Q: The target is a bacterial CoA-binding domain-containing protein, possibly a single domain of it: MPATPQGQFIDDIAGLRRVLQQTRSIAVVGLSANWNRPSYFAAKYMQTRGYRIIPVNPAYEEVLGEKCYPSLRAIPEPVDMVDVFRRPEEVPAIVDDAIAIGARTLWLQLGVIHPEAAAKAQAGGLDVVMDRCVKIEFARLFGGLNWVGVNTGVISAKRAGRSLPRPGA

The starting design is a 79-residue minibinder: MKLTKEKIKEIIESYGLSETLERMLFNVLERLDVEDFVNQVRSVVGIHVEINGDEPSAEEDEKKGLKLYKELKELYENQ

Predicted starting complex, target first:
């Protein structure tokens, strides 16, 4: 195995489950403080599921009750996933930063597409998800689980659409 | 159920959305079942507005996208 193995482009259910199961902290680049913005809703959703959310946006000092950093490089703790809510043309610089801080996964949000930057992230050792919403994928794969449930493999039967005995409240 | 992915795609195409928003909706439609997709349409529209909001089409896309969401919800719930 190379000392710096290339990261994987993740586009299958098994890969998405592994990424979400191995992630504890998510740095959200471009996270809005406006409660009516989807970046806020998606980050809040993941926070309520037990993920450590690290807001990154030079416009704010605090979002979702967490200190907001002006850049990825300013974050004083390890980062597992970099979730990007920025225009595609901003992605290459974000990739450079994500590699520099040793992130494990680059997650390019739904509508954020940059194949060359994704390939650079992979060459830097990051797994890459592209053009997907982390909230949407978590909800369809794990339903009502939190981070603990994600790692035990228990999935709510309610999401399957089958008639099953009702679980306790 | 009458509401299929093929029918949803036809309905989406009828709204005259920007190419960007339409592609985002089709991307998500491909990956989710019908119920989950219908429940996420508003989120997809919102993400488009947040990321691409200064494109000339964004304001009209938001209006049409919210109407699309309401139509798909009603169709799904009334079958």
């Amino acid at each position: 195995m190379p000392a710096t193995p290339q990261g994987q482009f993740i586009d299958d259910i098994a890969g998405l489950r592994r990424v979400l199961q191995q992630t504890r902290s998510i740095a959200v680049v471009g996270l809005s403080a406006n409660w009516n913005r989807p970046s806020y809703f998606a980050a809040k959703y993941m926070q309520t599921r037990g993920y450590r959310i690290i807001p990154v946006n030079p416009a704010y000092e605090e979002v979702l009750g967490e200190k907001c950093y002006p850049s990825l490089r300013a974050i004083p703790e390890p980062v597992d996933m970099v979730d990007v809510f920025r225009r595609p043309e901003e992605v290459p610089a974000i990739v450079d930063d994500a590699i520099a801080i040793g992130a494990r996964t680059l997650w390019l949000q739904l509508g954020v597409i940059h194949p060359e930057a994704a390939a650079k992230a992979q060459a830097g050792g990051l797994d890459v998800v592209m053009d997907r919403c982390v909230k949407i994928e978590f909800a369809r794969l794990f339903g009502g689980l939190n981070w603990v449930g994600v790692n035990t493999g228990v999935i709510s039967a309610k999401r399957a659409g089958r008639s099953l005995p009702r679980p306790g409240a | 159920m009458k509401l299929t992915k093929e029918k949803i795609k036809e309905i989406i195409e009828s709204y005259g959305l920007s190419e960007t928003l339409e592609r985002m909706l089709f991307n998500v439609l491909e990956r989710l079942d019908v119920e989950d997709f219908v429940n996420q349409v508003r989120s997809v529209v919102g993400i488009h507005v947040e990321i691409n909001g200064d494109e000339p089409s964004a304001e009209e896309d938001e209006k049409k996208g919210l109407k699309l969401y309401k139509e798909l919800k009603e169709l799904y719930e009334n079958q």

How does it sit on the target?

A: The structures and binding effects here are all computed, not measured, and may be mistaken. From binder helix 2, Met24 and Val28 rest on target Leu110, and Asn27 hydrogen-bonds to target Asp131. The following loop reaches target Arg132, Ile136 and Arg140. Along binder helix 3, Gln40 and Ser43 hydrogen-bond to target Lys135, Val44 and Ile47 meet target Leu110, Glu50 bonds to target Ser39, and Ile51 touches target Val112. Just beyond, binder Asp54 pairs with target Arg87.

Q: What happens with leucine in place of Ile47 and proline in place of Glu55?

A: Predicted affinity increases, and this candidate becomes the parent sequence, the base for further substitutions. Leu47 keeps target Pro38 and Leu110 but trades Cys133 for Phe85, so its different branching may suit this hydrophobic patch. Loop position 55 makes no lasting contact either way, though a contribution from proline cannot be excluded.

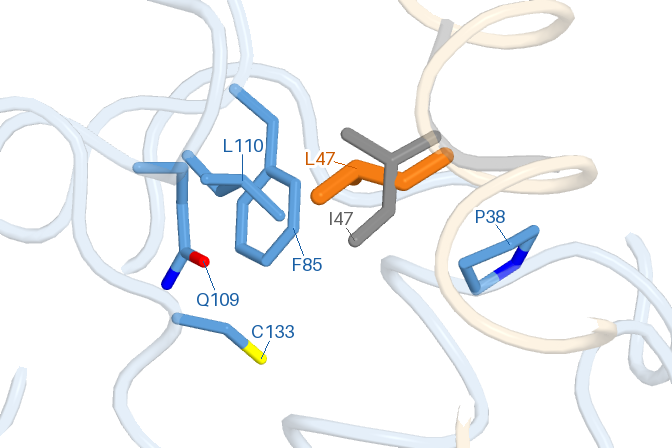
Leucine in place of Ile47 near target Pro38, Phe85 and Leu110, with the old side chain gray, the new one orange and target residues blue. Dashes in these pictures mark polar contacts in a single prediction; a bond that most other predictions lack is treated as absent in the text.

Q: And glycine in place of Leu32, phenylalanine in place of Ser43 and glutamine in place of Gly46?

A: This candidate is predicted to bind better, and all three substitutions carry forward. Ser43 only grazes the target in the parent, whereas Phe43, in a shifted pose, nestles against target Pro38, Phe41, Ala42, Cys133, Lys135 and Ile136. Gln46 adds contact with target Pro38, and Gly32 gives up target Ile136. Covering a largely nonpolar surface with an aromatic ring plausibly explains the gain, although that change is not isolated.

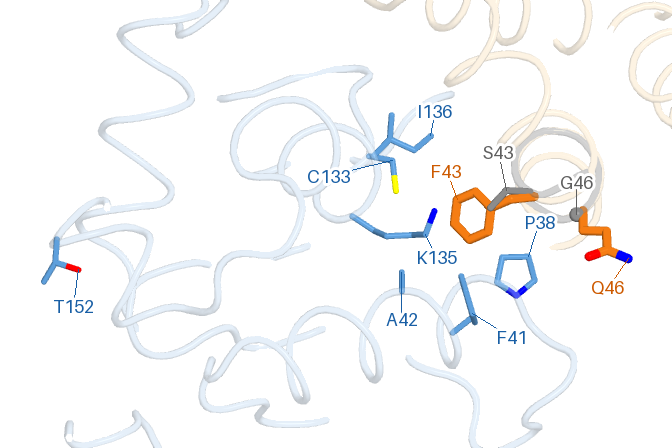
Phenylalanine in place of Ser43 and glutamine in place of Gly46, near target Pro38, Phe41 and Ile136.

Q: What about tyrosine in place of Asp36, aspartate in place of Glu50 and leucine in place of Ile51?

A: Predicted affinity decreases sharply. Asp50 forms a salt bridge with target Arg37 but loses glutamate's hydrogen bonds to target Ser39, probably for lack of reach. New contacts from Tyr36 to target Ala139 and from Leu51 to target Arg86 do not rescue the candidate.

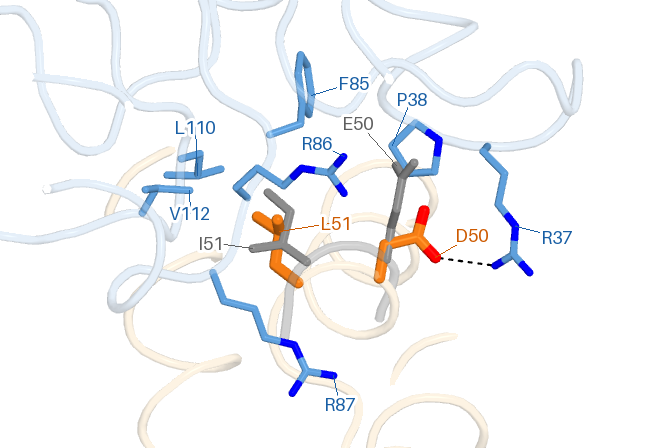
Leucine in place of Ile51 and aspartate in place of Glu50, near target Arg37, Phe85 and Val112.

Q: How does lysine in place of Phe43 fare, with leucine in place of Asp54?

A: The candidate is far less likely to bind, by the model, and has no reliable placement. It puts a charge where the ring sits and removes the acid that pairs with target Arg87; either could be responsible.

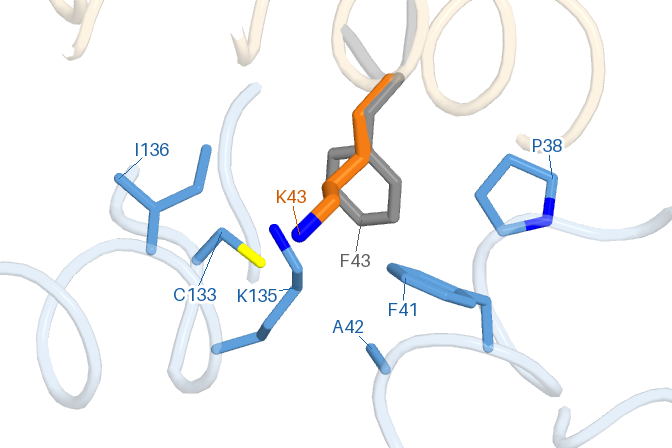
Lysine in place of Phe43, overlaid on the parent's pose near target Phe41, Lys135 and Ile136.

Q: Suppose the binder has arginine in place of Gln40 and serine in place of Phe43?

A: That is predicted to be strongly deleterious. Serine merely brushes target Pro38, leaving the ring's patch uncovered. Arg40 retains contact with target Ile136, but loses the hydrogen bond to Lys135 and lies near the target's Arg140, which may repel it.

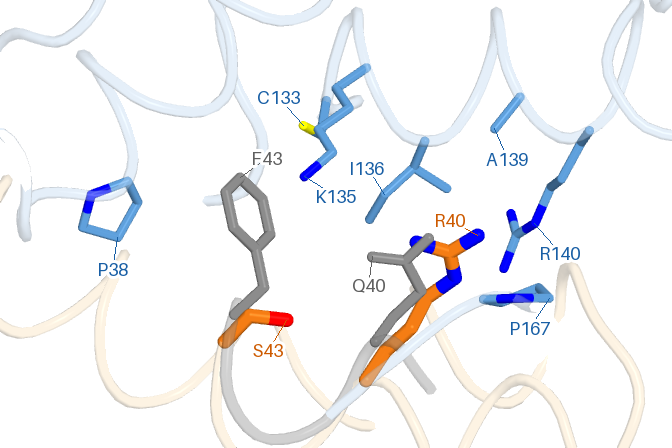
Serine in place of Phe43 and arginine in place of Gln40, near target Pro38, Lys135 and Arg140.

Q: What comes of lysine in place of Val44 and serine in place of Glu50?

A: The pair is predicted to bind much worse, with no trustworthy pose to inspect. Judging from the parent, lysine would press a charge against hydrophobic target Leu110, and serine may be too short to reach target Ser39.

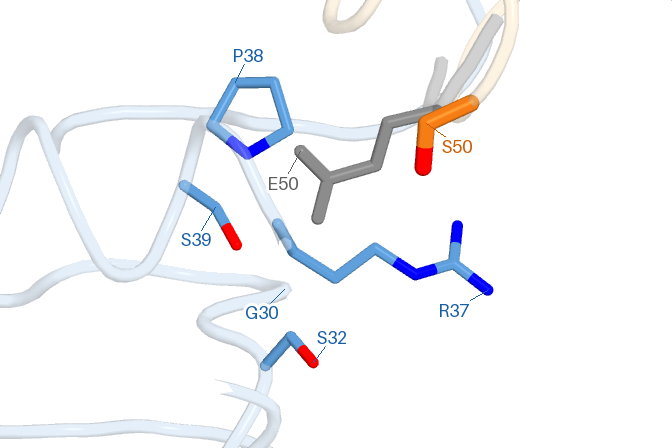
Serine in place of Glu50, overlaid on the parent's pose near target Arg37, Pro38 and Ser39.

Q: And glutamine in place of Arg23 with glutamate in place of Phe43?

A: There is a large decrease in predicted affinity. Gln23, in helix 2, loses a salt bridge to target Asp131. Glu43 gains one to target Lys135 but surrenders most of the ring's packing. The pose shifts, and binder Val44 leaves target Leu110. A new charge pair seems poor compensation for these losses.

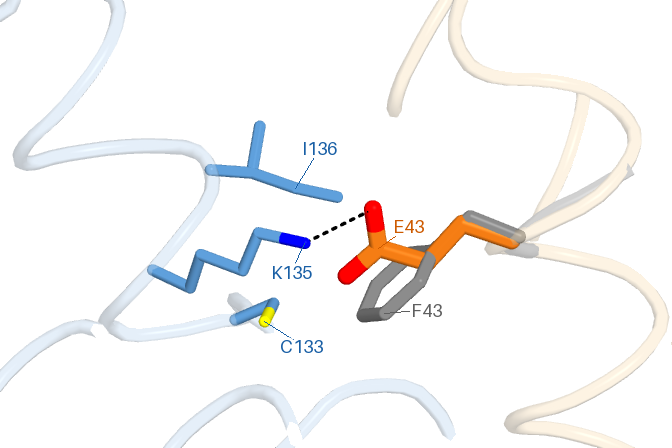
Glutamate in place of Phe43 near target Cys133, Lys135 and Ile136, with the parent overlaid on the new pose.

Q: What of arginine in place of Phe43 and asparagine in place of Asp54?

A: By the model, binding becomes much less likely, and the binder's position is uncertain. Arginine would bring positive charge close to target Lys135, while neutral asparagine cannot keep the salt bridge to target Arg87.

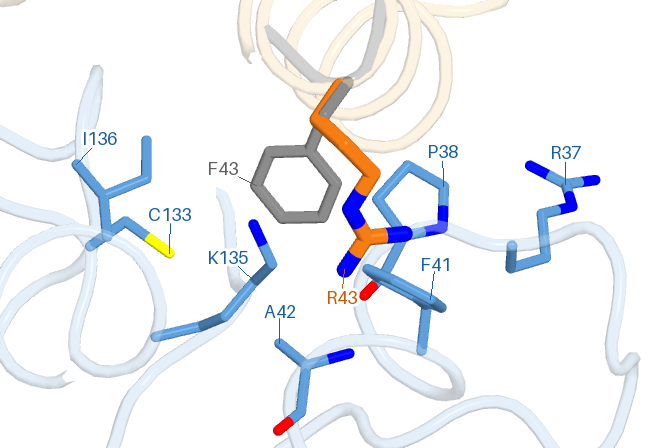
Arginine in place of Phe43, overlaid on the parent's pose near target Pro38, Phe41 and Lys135.

Q: How about methionine in place of Gln46 and aspartate in place of Ile51?

A: This candidate is predicted to bind far worse, and no dependable complex emerges. Ile51 normally lies against target Phe85 and Val112, where burying an acid would probably be costly. The effect of methionine beside target Pro38 cannot be separated out.

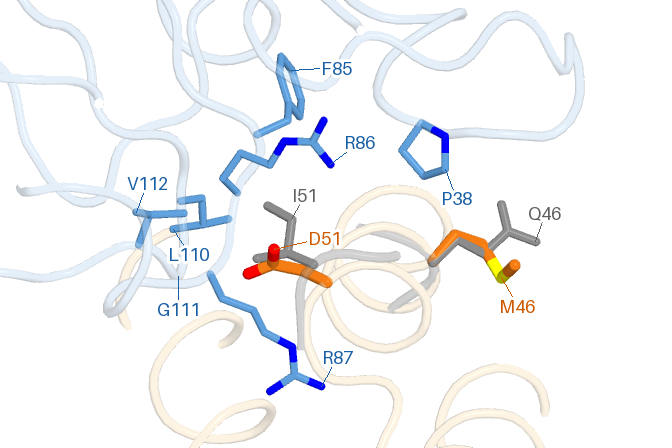
Aspartate in place of Ile51 and methionine in place of Gln46, overlaid on the parent's pose near target Pro38, Phe85 and Val112.

Q: What follows from alanine in place of Arg23, glutamine in place of Arg31 and histidine in place of Asn52?

A: Together they are predicted to be highly deleterious, leaving the pose unresolved. In the parent, Arg23 pairs with target Asp131, and loop residue Arg31 hydrogen-bonds to that aspartate's backbone, so removing both may loosen this side of the interface. Asn52 has little contact to lose.

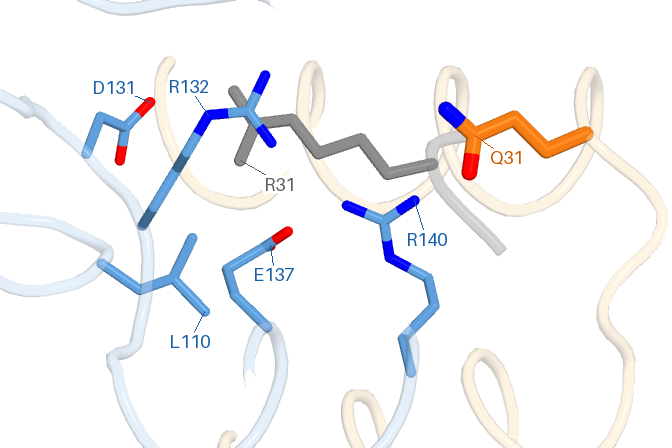
Glutamine in place of Arg31, overlaid on the parent's pose near target Asp131, Arg132 and Arg140.

Q: And leucine in place of Arg42 with methionine in place of Leu47?

A: Predicted affinity decreases. Met47 still meets target Pro38 and Phe85 but no longer Leu110, suggesting that branched leucine fills this space better. Binder position 42 has no persistent target contact before or after.

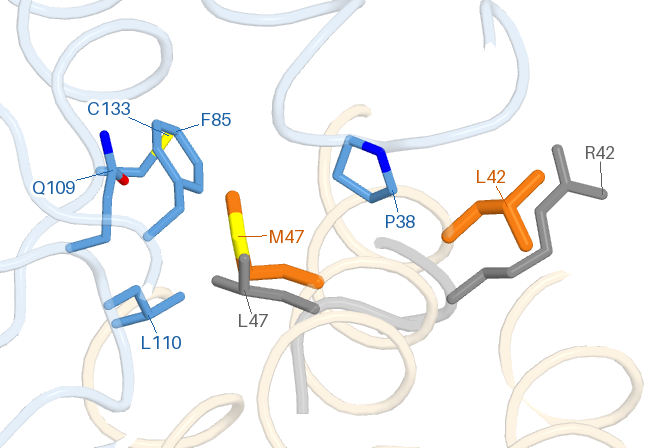
Methionine in place of Leu47 and leucine in place of Arg42, with target Pro38, Phe85 and Leu110.

Q: What about arginine in place of Asn27 and glycine in place of Gln46?

A: The combination is predicted to be beneficial and becomes the parent sequence. Where Asn27 offers a hydrogen bond to target Asp131, Arg27 forms salt bridges with target Asp11 and Asp131, bonds to the backbone of Met130 and Asp131, and leans on Leu110. These may outweigh its proximity to the target's positive Arg132. Restoring Gly46 gives up most contact with target Pro38, and either substitution could contribute.

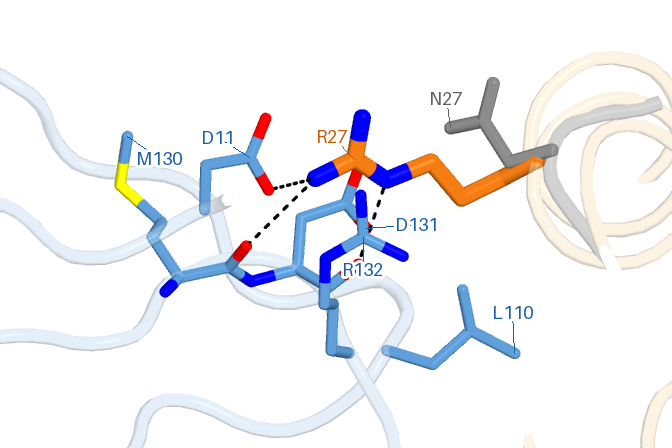
Arginine in place of Asn27, near target Asp11, Met130 and Asp131.

Q: How does a candidate fare with asparagine in place of Arg27, leucine in place of Gly32 and isoleucine in place of Val38?

A: It is predicted to be about neutral, so the parent stays. Asn27 loses the salt bridges but still hydrogen-bonds to target Asp131, while Leu32 gains contact with target Ile136 and Arg140. Ile38 does not engage the target. Arginine at binder position 27 thus appears dispensable in this setting.

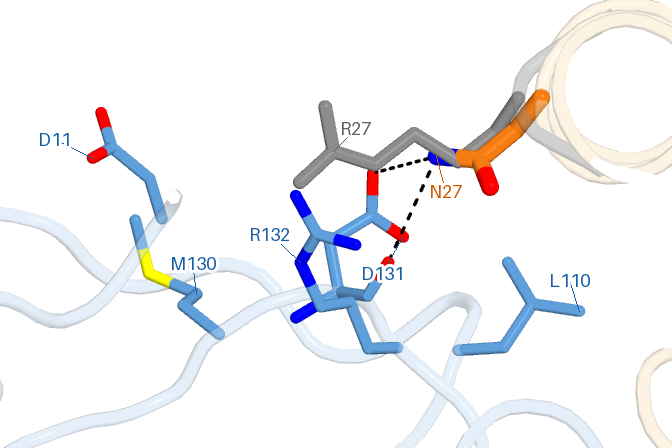
Asparagine in place of Arg27, near target Asp11, Leu110 and Asp131.

Q: And methionine in place of Glu35, isoleucine in place of Glu50 and threonine in place of Ile51?

A: Predicted affinity decreases steeply. Ile50 touches target Pro38 but cannot supply the hydrogen bonds to Ser39, and the smaller Thr51 keeps target Val112 while losing Phe85. The pose moves, separating binder Arg27 from target Asp11, and Met35 only skims target Arg162. The losses at positions 50 and 51 seem the likeliest cause.

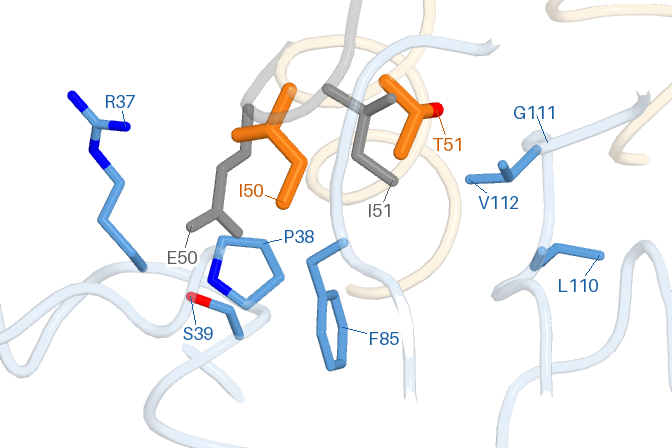
Isoleucine in place of Glu50 and threonine in place of Ile51, near target Ser39, Phe85 and Val112.

Q: What happens with phenylalanine in place of Leu47 and isoleucine in place of Asn52?

A: The model makes this candidate far less likely to bind. Phe47 reaches target Gln109 and Cys133 but loses Leu110, while Ile52 picks up target Arg87 and Gly111. Elsewhere, the salt bridges from binder Arg23 to target Asp131 and from binder Arg27 to target Asp11 disappear. The ring may be too bulky here.

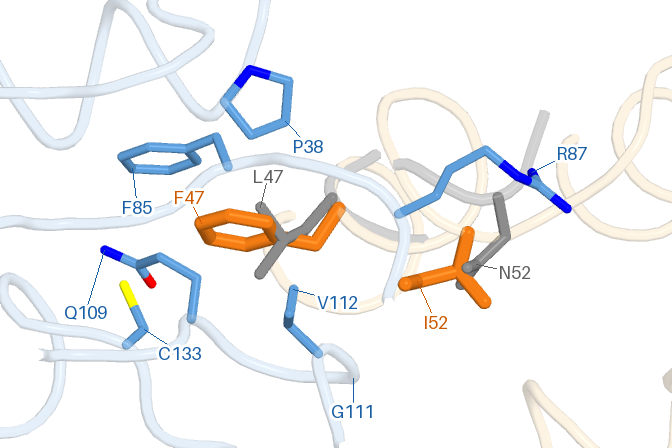
Phenylalanine in place of Leu47 and isoleucine in place of Asn52, near target Phe85, Arg87 and Gln109.

Q: What about just leucine in place of Gly32 and isoleucine in place of Val38?

A: Predicted affinity is essentially unchanged, and the parent is kept. Leu32 again meets target Ile136 and Arg140, and Ile38 stays out of the interface. Binder Arg27 and Arg31 lose their links to target Asp11, perhaps offsetting the added packing.

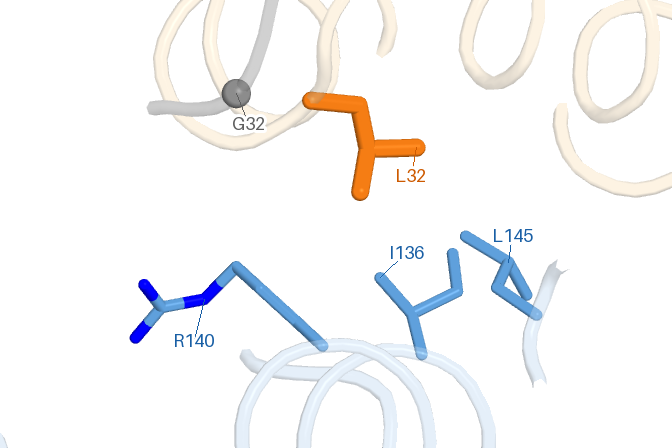
Leucine in place of Gly32, near target Ile136, Arg140 and Leu145.

Q: And lysine in place of Arg31, asparagine in place of Phe43 and aspartate in place of Glu50?

A: This candidate is predicted to bind much worse and cannot be placed with confidence. The parent's contacts suggest several possible costs: Arg31's hydrogen bond to the backbone of target Asp11, Phe43's nonpolar packing, and Glu50's reach to target Ser39.

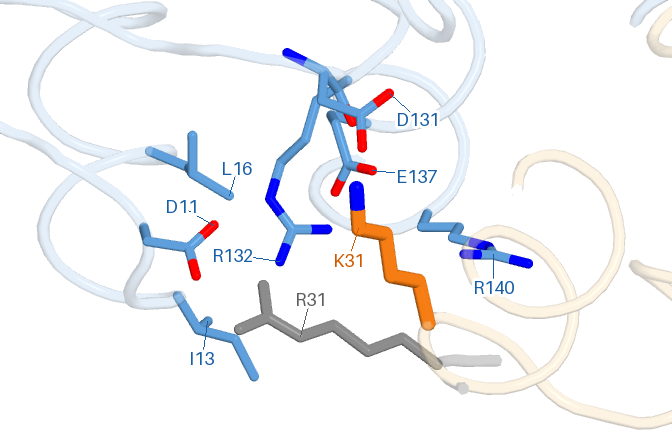
Lysine in place of Arg31, overlaid on the parent's pose near target Asp11, Arg132 and Arg140.

Q: What of aspartate in place of Phe43, methionine in place of Leu47 and aspartate in place of Glu50?

A: The set is predicted to be severely deleterious. In a shifted pose, Asp43 pairs with target Lys135 and Asp50 with target Arg37, but the ring's packing and the bonds to target Ser39 are gone. Met47 keeps leucine's partners this time, which points toward the aspartates as the cause.

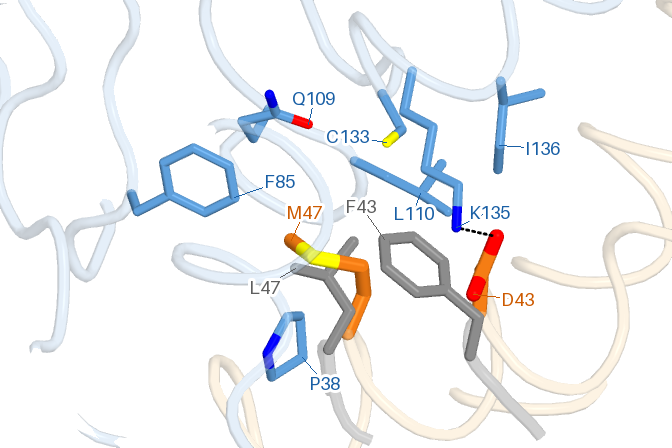
Methionine in place of Leu47 and aspartate in place of Phe43, near target Pro38, Leu110 and Lys135.

Q: Which design is best overall?

A: It is the candidate that introduces Arg27 and restores Gly46: MKLTKEKIKEIIESYGLSETLERMLFRVLERGDVEDFVNQVRFVVGLHVEINGDPPSAEEDEKKGLKLYKELKELYENQ

Relative to the start, it has arginine in place of Asn27, glycine in place of Leu32, phenylalanine in place of Ser43, leucine in place of Ile47 and proline in place of Glu55. It is predicted to bind far better, with a confidently modelled interface.

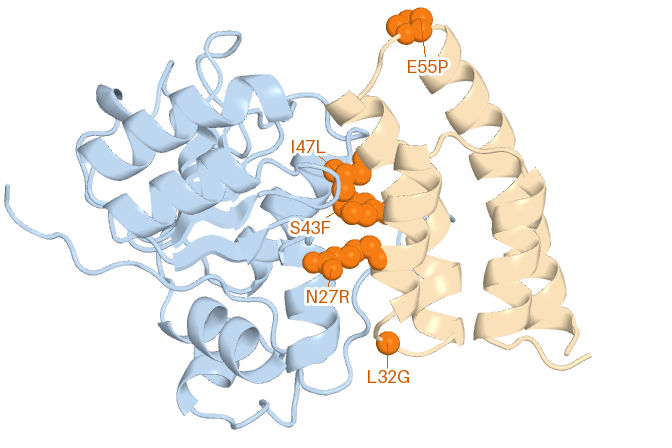
The whole final complex, with the target pale blue, the binder pale orange and side chains that differ from the start as orange spheres.

Q: What does this target want from a binder?

A: The predictions favor a hydrophobic face on helix 3: an aromatic ring at 43 against target Pro38, Phe41 and Ile136, leucine at 47 spanning target Phe85 and Leu110, and a branched nonpolar residue at 51 against target Phe85 and Val112. Binder Met24, Val28 and Val44 complete the cover over target Leu110.

Around that core, they favor glutamate at 50 to reach target Ser39, an acid at 54 for target Arg87, and arginines at 23, 27 and 31 facing target Asp11 and Asp131. Position 27 can also take asparagine, and positions 32 and 38 appear tolerant.

Because the substitutions come in groups, individual roles remain inferences. Still, the predictions argue against polar or charged residues at 43, 44 and 51, shorter side chains at 50, and methionine or phenylalanine at 47. They also disfavor gaining a salt bridge at the expense of the ring's packing or the hydrogen bonds to target Ser39.